Q: The target is 2-oxo-4-hydroxy-4-carboxy-5-ureidoimidazoline decarboxylase from Actinomycetes.

Target sequence: MGLEGFNAVDAGSARGELLTCCDVPWWADRLVEGRPYPDLAALLDAADEALGELTDADVDRALDAHPRIGDRATGQSATEQGAVRRDTKTLAALAEVNRRYEKRFDRVFLICATGLGADEILAAAERRLGNDDAGERAVVRDELRKIALLRLRKVVGG

Starting minibinder: MSERLRELKRDMEALLDHMESLRRRGLSSREFDEVYEALRRVYERVLREGDASEEADRELIRESEGAFRVLERYFASLSEEEFGRLFFGPQ

Modelled complex:
Amino acid sequence: MGLEGFNAVDAGSARGELLTCCDVPWWADRLVEGRPYPDLAALLDAADEALGELTDADVDRALDAHPRIGDRATGQSATEQGAVRRDTKTLAALAEVNRRYEKRFDRVFLICATGLGADEILAAAERRLGNDDAGERAVVRDELRKIALLRLRKVVGG
Amino acid sequence: MSERLRELKRDMEALLDHMESLRRRGLSSREFDEVYEALRRVYERVLREGDASEEADRELIRESEGAFRVLERYFASLSEEEFGRLFFGPQ
Repeated sequence: MGLEGFNAVDAGSARGELLTCCDVPWWADRLVEGRPYPDLAALLDAADEALGELTDADVDRALDAHPRIGDRATGQSATEQGAVRRDTKTLAALAEVNRRYEKRFDRVFLICATGLGADEILAAAERRLGNDDAGERAVVRDELRKIALLRLRKVVGG
Repeated sequence: MSERLRELKRDMEALLDHMESLRRRGLSSREFDEVYEALRRVYERVLREGDASEEADRELIRESEGAFRVLERYFASLSEEEFGRLFFGPQ
């Protein structure tokens, strides 16, 4: 739906769409209460400001979010949409760095993959393995922020 | 082909059957890693012990390479969201 549609739709429907961007109820409720937004930038700024207020528990909840019902992309090659090649050598490298990350930090590896190739993702994972826990938590928050705002652009931009 | 190569062929066929079972319910990143490592070990032994002048041995090498393409086709069929959840977290 476009911004006009988002501003006009019933509060429950708007809330539902926002929860697909970041599954944190108070964040969604705040953004619903802020309607109408004059433009997309205003909505994104409000969303971003509220994302800065997430607790660690909020972040954990957002990381456990389920896929949206209705995602139907099947049979598409990685070359049509994603930048990451899906050959077995690339997959093996991704699996290996994920295993090391999960062992070190006891959390799944989160990165906003939009616009990144496999080499960039692998390099980011190697750098982040060097972070202390507090530094890595800050990076996770930033990655979640980027993902939520990209999802919101998709929801509102149609 | 040698008896060792026949054993490796049976091992590869068992891995492919296992992969098919996992594919019906979806492979996790951990399951992929386990299958990949097992397949890699079998493939490396087939390359080391195979005789490229023997047609049966060349066919086994090609079949081993084909097993990796089965894995690639599975992951190529995943949506960006499915793929991302396995390796990058929810996108």

A: Every structure and effect described here is computed rather than measured.

Q: In the starting design, our baseline, binder F68 on helix 3 rests against target T88. What does F68L do?

A: It is predicted to weaken binding, so the baseline stays. L68 has no lasting target contact, and binder E80 loses its hydrogen bond to the backbone of target G82. The smaller leucine may fall short of T88 in this arrangement.

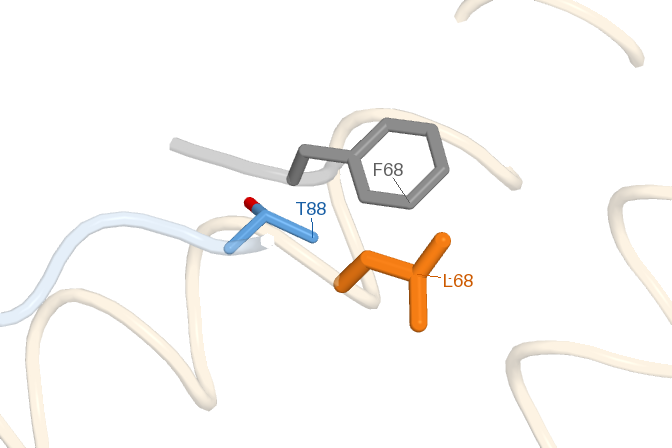
F68L beside target T88, with the old side chain gray, the new one orange and target residues blue. Throughout, dashed lines are the polar contacts of just the one model drawn; some don't hold up in repeat predictions, and the text doesn't count them.

Q: Binder G89, in the terminal loop, shares a backbone hydrogen bond with target F109. How about G89Q?

A: That is a predicted loss, and glycine stays. Q89 meets target L110 and I147 and hydrogen-bonds to target R151, but the binder shifts. Despite some new contacts elsewhere, it gives up the F109 bond, the polar contacts of its E80 and the packing of its F88 against target V84. Glycine's flexibility probably favors the backbone pairing.

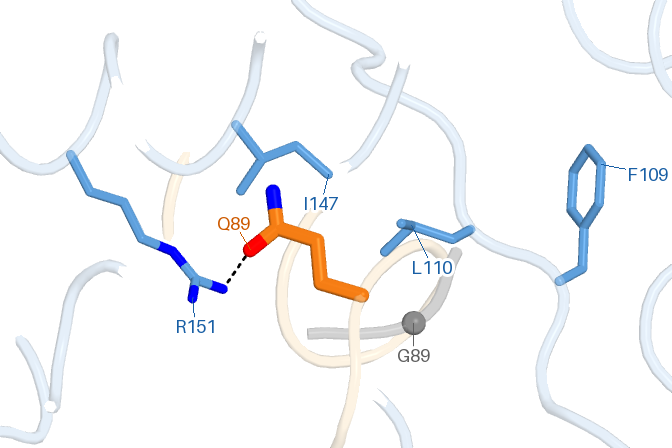
G89Q with target F109, L110, I147 and R151.

Q: And L78I/Q91D? The backbone of binder loop residue L78 hydrogen-bonds to target R86. Binder Q91 bonds to the backbones of target I111 and A113, and through its own backbone to target R151.

A: The pair is predicted to weaken binding greatly and is dropped. The binder cannot be placed reliably, so new contacts are unknown. Aspartate lacks glutamine's hydrogen-bond donor, which may matter, but either substitution could be responsible.

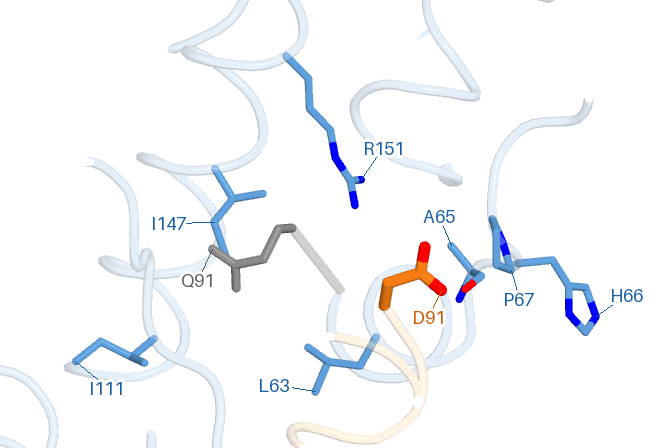
Q91D, overlaid on the baseline pose, near target H66, I111 and R151.

Q: V70D/Q91N changes that same terminal glutamine, along with binder V70 on helix 3, which has no stable target contact. What happens?

A: A large predicted loss leaves the baseline in place, and no dependable complex emerges. Asparagine may be too short for glutamine's bonds, or aspartate may destabilize the helix.

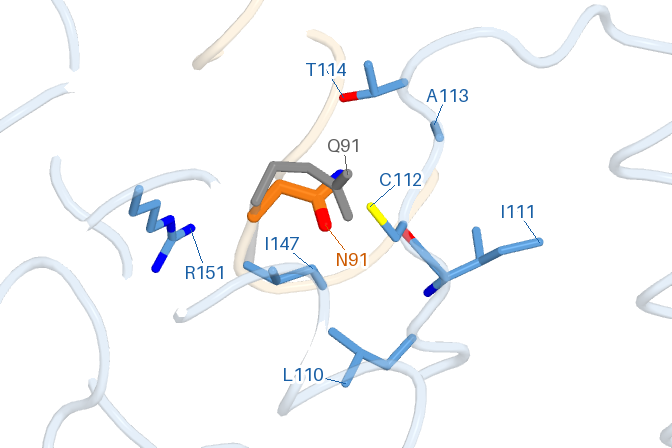
Q91N with target I111, A113 and R151.

Q: Binder loop residue F88 sits among target V84, L94, I111, A113 and I121, and pairs backbones with I111. What about F88M?

A: It is predicted to be strongly deleterious, so F88 stays. The variant's placement is uncertain, but flexible methionine plausibly fills this hydrophobic pocket less well than a flat, rigid ring.

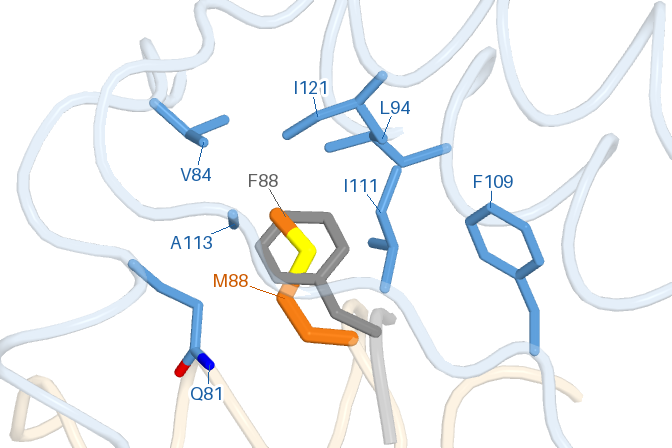
F88M among target V84, L94, I111, A113 and I121.

Q: On binder helix 4, R85 grazes target P67, while F87 lies against target L91, L94 and A95 and bonds through its backbone to target N98. How does R85P/F87M fare?

A: Binding is predicted to weaken sharply, and neither is kept. There is no trustworthy structure to inspect. Proline could distort the helix and methionine could loosen the packing, but their effects cannot be separated.

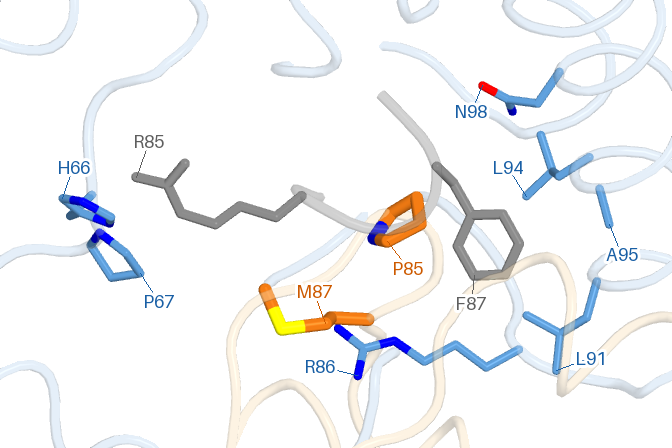
R85P/F87M, overlaid on the baseline pose, with target P67, L91, L94 and A95.

Q: On binder helix 2, R30 brushes target E102 and D33 forms a salt bridge with target R99. What comes of R30E/D33N?

A: A predicted loss, so the baseline holds. E30 makes no persistent contact, N33 rests on target A95, and binder F32 loses its own contact with A95. Removing the salt bridge or placing an acid near E102 could account for it.

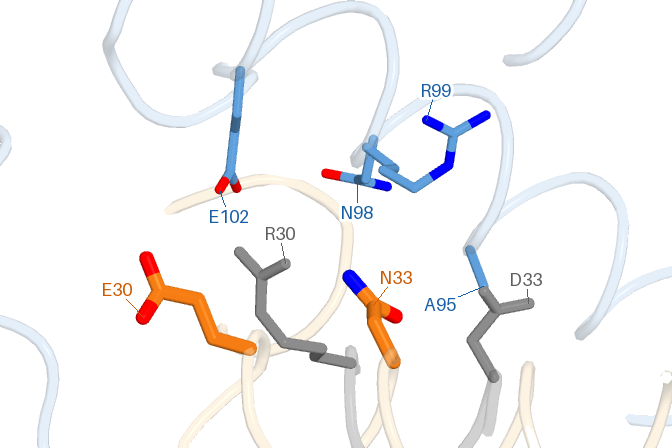
R30E/D33N with target A95, R99 and E102.

Q: Binder E80, on helix 4, touches target Q81, hydrogen-bonds to the backbone of target G82 and forms a salt bridge with target R86. What does E80W do?

A: It is predicted to be neutral and is not carried forward. W80 lies against target Q81 and A113. Either this packing offsets the missing polar contacts, or they contribute little.

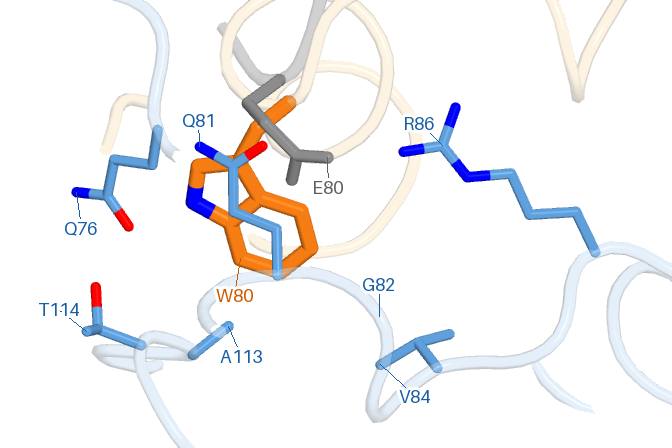
E80W with target Q81, G82, R86 and A113.

Q: What about F88I, at the binder phenylalanine in the pocket around target L94 and I111?

A: Isoleucine brings a large predicted loss and is set aside. As with methionine, the binder finds no convincing position. Both replacements are hydrophobic, which suggests the pocket also needs the ring's size and shape.

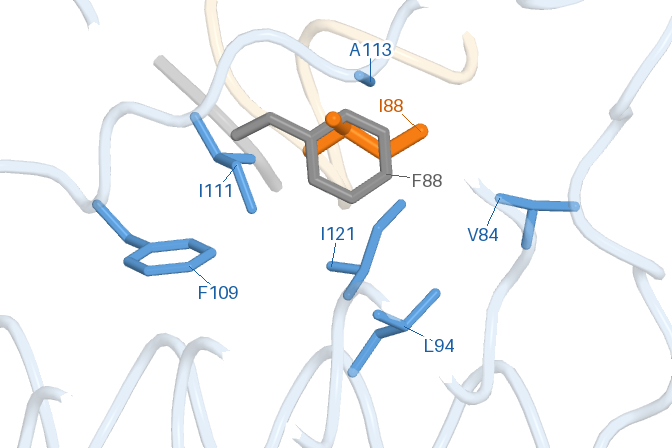
F88I among target V84, L94, I111 and I121.

Q: Binder S79, in the loop before helix 4, only skims target R86. And S79K?

A: It is predicted to be strongly deleterious, so serine stays. No reliable contacts are available to explain this. Lysine might be repelled by R86, or serine might be needed to cap the start of helix 4.

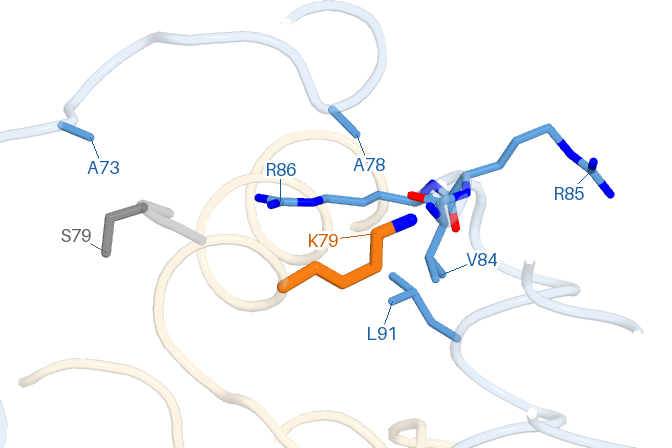
S79K, overlaid on the baseline pose, near target V84, R85 and R86.

Q: Binder A76, on helix 3, has marginal contact with target R86, as binder R85 does with target P67. What does A76F/R85L give?

A: A large predicted loss, with the baseline unchanged and the binding mode unresolved. Phenylalanine may crowd its surroundings, or leucine may suit its position less well than a charged residue.

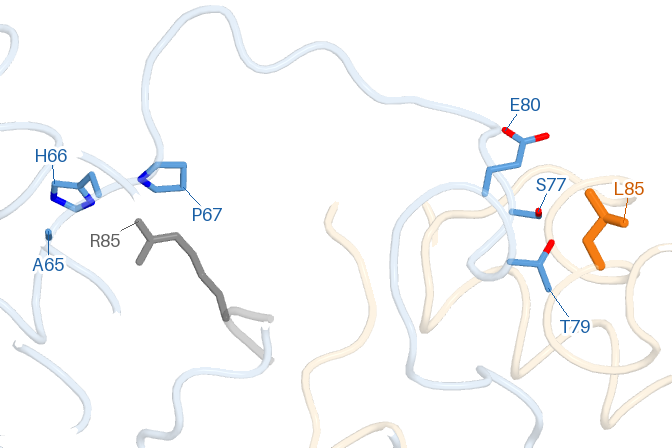
R85L, overlaid on the baseline pose, near target A65, H66 and P67.

Q: L78K/E81R alters binder L78, whose backbone bonds to target R86, and binder E81 on helix 4, which lightly touches target D71. What is the result?

A: The pair is predicted to weaken binding greatly and is discarded. With no credible complex, the cause is open, though extra positive charge near target R86 is one candidate.

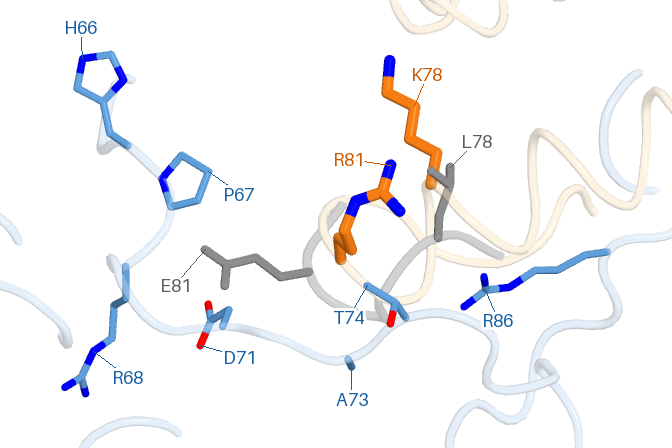
L78K/E81R, overlaid on the baseline pose, with target R68, D71 and R86.

Q: How about S79D/R85S, at the binder positions that graze target R86 and P67?

A: This too is a large predicted loss and is not kept. The binder's position is undetermined. Both designs that replace S79 suffer despite opposite charges there, hinting that serine itself matters, although R85S could be the cause here.

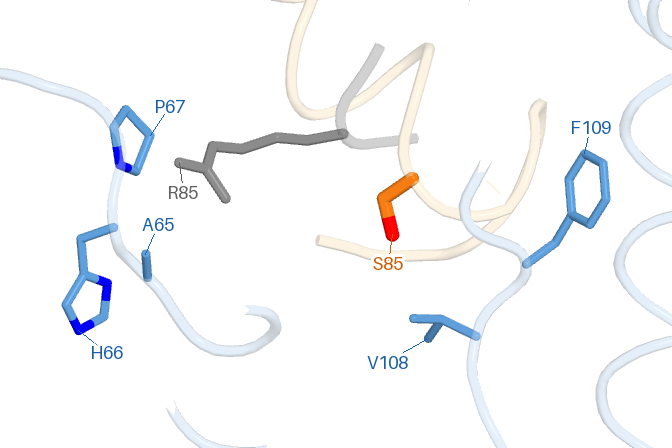
R85S, overlaid on the baseline pose, near target H66, P67 and F109.

Q: Binder E72, on helix 3, contacts target D87 and T88 and hydrogen-bonds to both the backbone and side chain of T88. What about E72T/Q91F, which also replaces the glutamine bonded to target I111, A113 and R151?

A: It is predicted to be strongly deleterious, so the starting design remains the baseline. No well-defined complex results. Threonine is probably too short for glutamate's bonds, and phenylalanine's ring cannot replace glutamine's amide, so either could contribute.

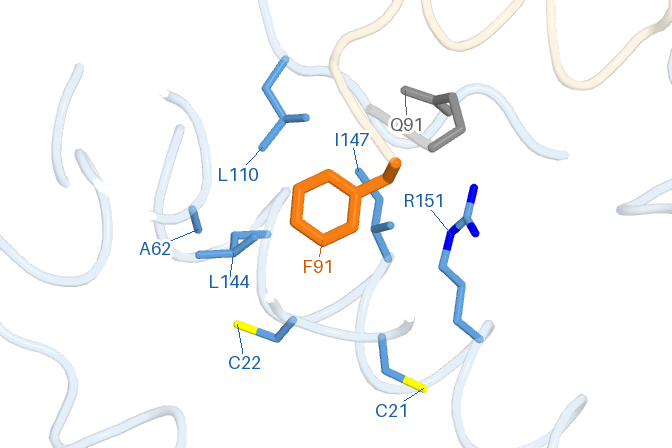
Q91F with target L110, L144, I147 and R151.

Q: And E72W alone, at that glutamate beside target D87 and T88?

A: It is predicted to strengthen binding greatly and becomes the baseline. W72 touches D87 but loses the T88 bonds, and the binder repositions. On its helix 1, D11, A14 and L15 now meet target A92, E96 and L91, respectively. On its helix 2, F32 leaves target L91 and A95, and D33 loses the bridge to target R99. The gain probably reflects this exchange of helices more than tryptophan's own contact.

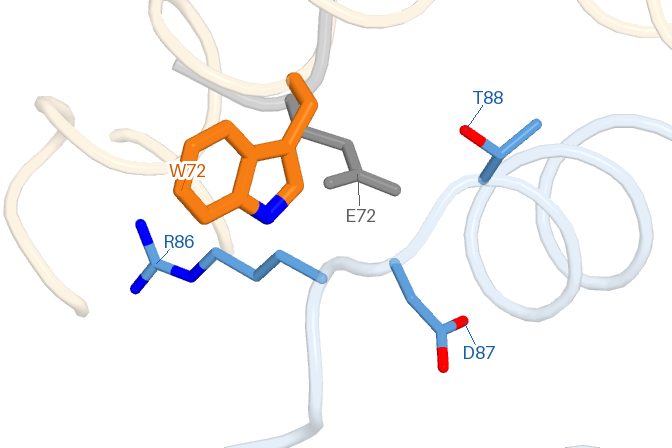
E72W with target R86, D87 and T88.

Q: In this baseline, binder W72 touches target D87, and binder E13 on helix 1 has no stable target contact. What does E13R/W72E do?

A: It gives a predicted gain, and both substitutions pass into the baseline. E72 regains its packing and both hydrogen bonds with target T88, while helix 1 stays engaged. R13 has no stable contact either, and binder R10 comes close to the like-charged target K89. The restored bonds plausibly help, but this comparison cannot divide the credit.

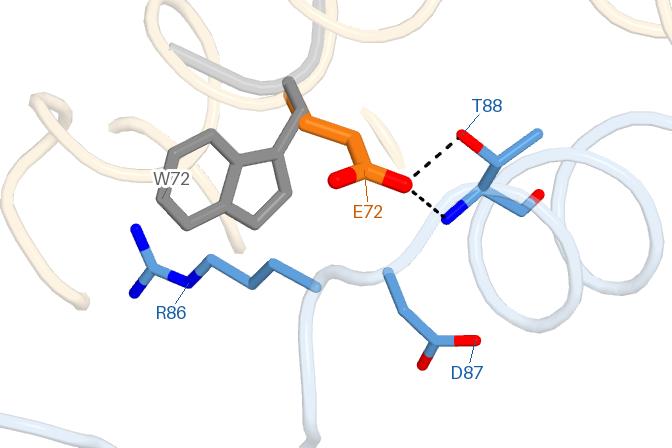
W72E with target R86, D87 and T88.

Q: Binder F68 rests against target T88 here as well. What does F68L do on this baseline?

A: Now it is predicted to be neutral, so the baseline stays. L68 keeps the T88 contact, and binder D11 also reaches T88. Binder R10 moves away from target K89, while binder A14 and L15 lose contact with target E96 and A95, respectively. Leucine may suffice when it can reach T88, which it cannot in the starting design.

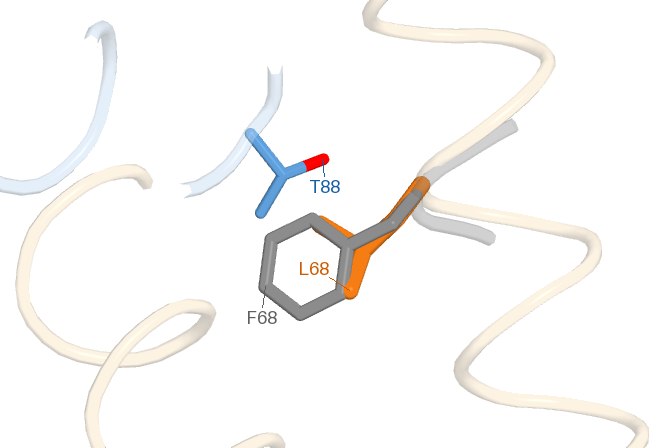
F68L beside target T88.

Q: Which design is best overall?

A: The one produced by E13R/W72E: MSERLRELKRDMRALLDHMESLRRRGLSSREFDEVYEALRRVYERVLREGDASEEADRELIRESEGAFRVLERYFASLSEEEFGRLFFGPQ

Because position 72 is glutamate again, it differs from the start only by E13R, yet shows a large predicted gain and a confidently modelled interface. R13's own contacts do not explain this. The charge reversal may indirectly favor the arrangement in which helix 1 takes over from helix 2.

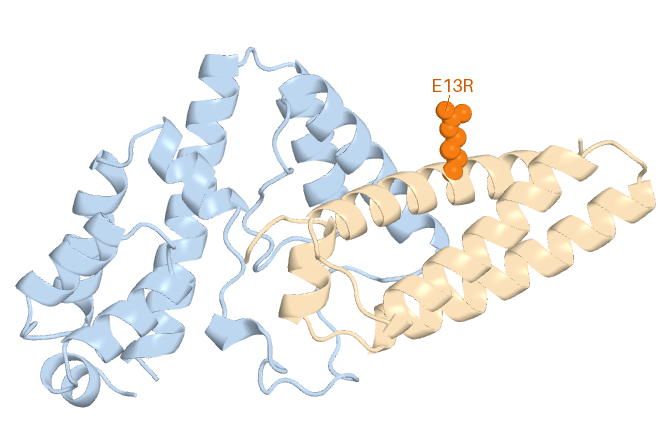
The whole final complex, with the target pale blue, the binder pale orange and the E13R side chain as orange spheres.

Q: What does this target want from a binder?

A: The predictions favor an aromatic cluster, with binder F75, F83, F87 and F88 covering the hydrophobic surface around target V84, L91, L94 and I111. The evidence is clearest for phenylalanine at 88. Beside it, they favor glycine at 89 for backbone pairing with target F109, and probably glutamine at 91, although that position only changes in pairs. Binder E72 supplies hydrogen bonds to target T88, helped by a hydrophobic residue at 68, and the backbones of binder F75 and L78 hold target R86.

The favored arrangement also lays binder helix 1 along the target. Its acidic E7 and D11 pair with target K89, its hydrophobic L15 covers target L91, A92 and A95, its polar H18 and S21 bond to target R99, and its basic R25 pairs with target E102.

Binder position 80 appears tolerant. The predictions argue against methionine or isoleucine at 88, glutamine at 89 and lysine at 79. They also suggest caution at binder L78 and R85, where every paired substitution brings a large predicted loss.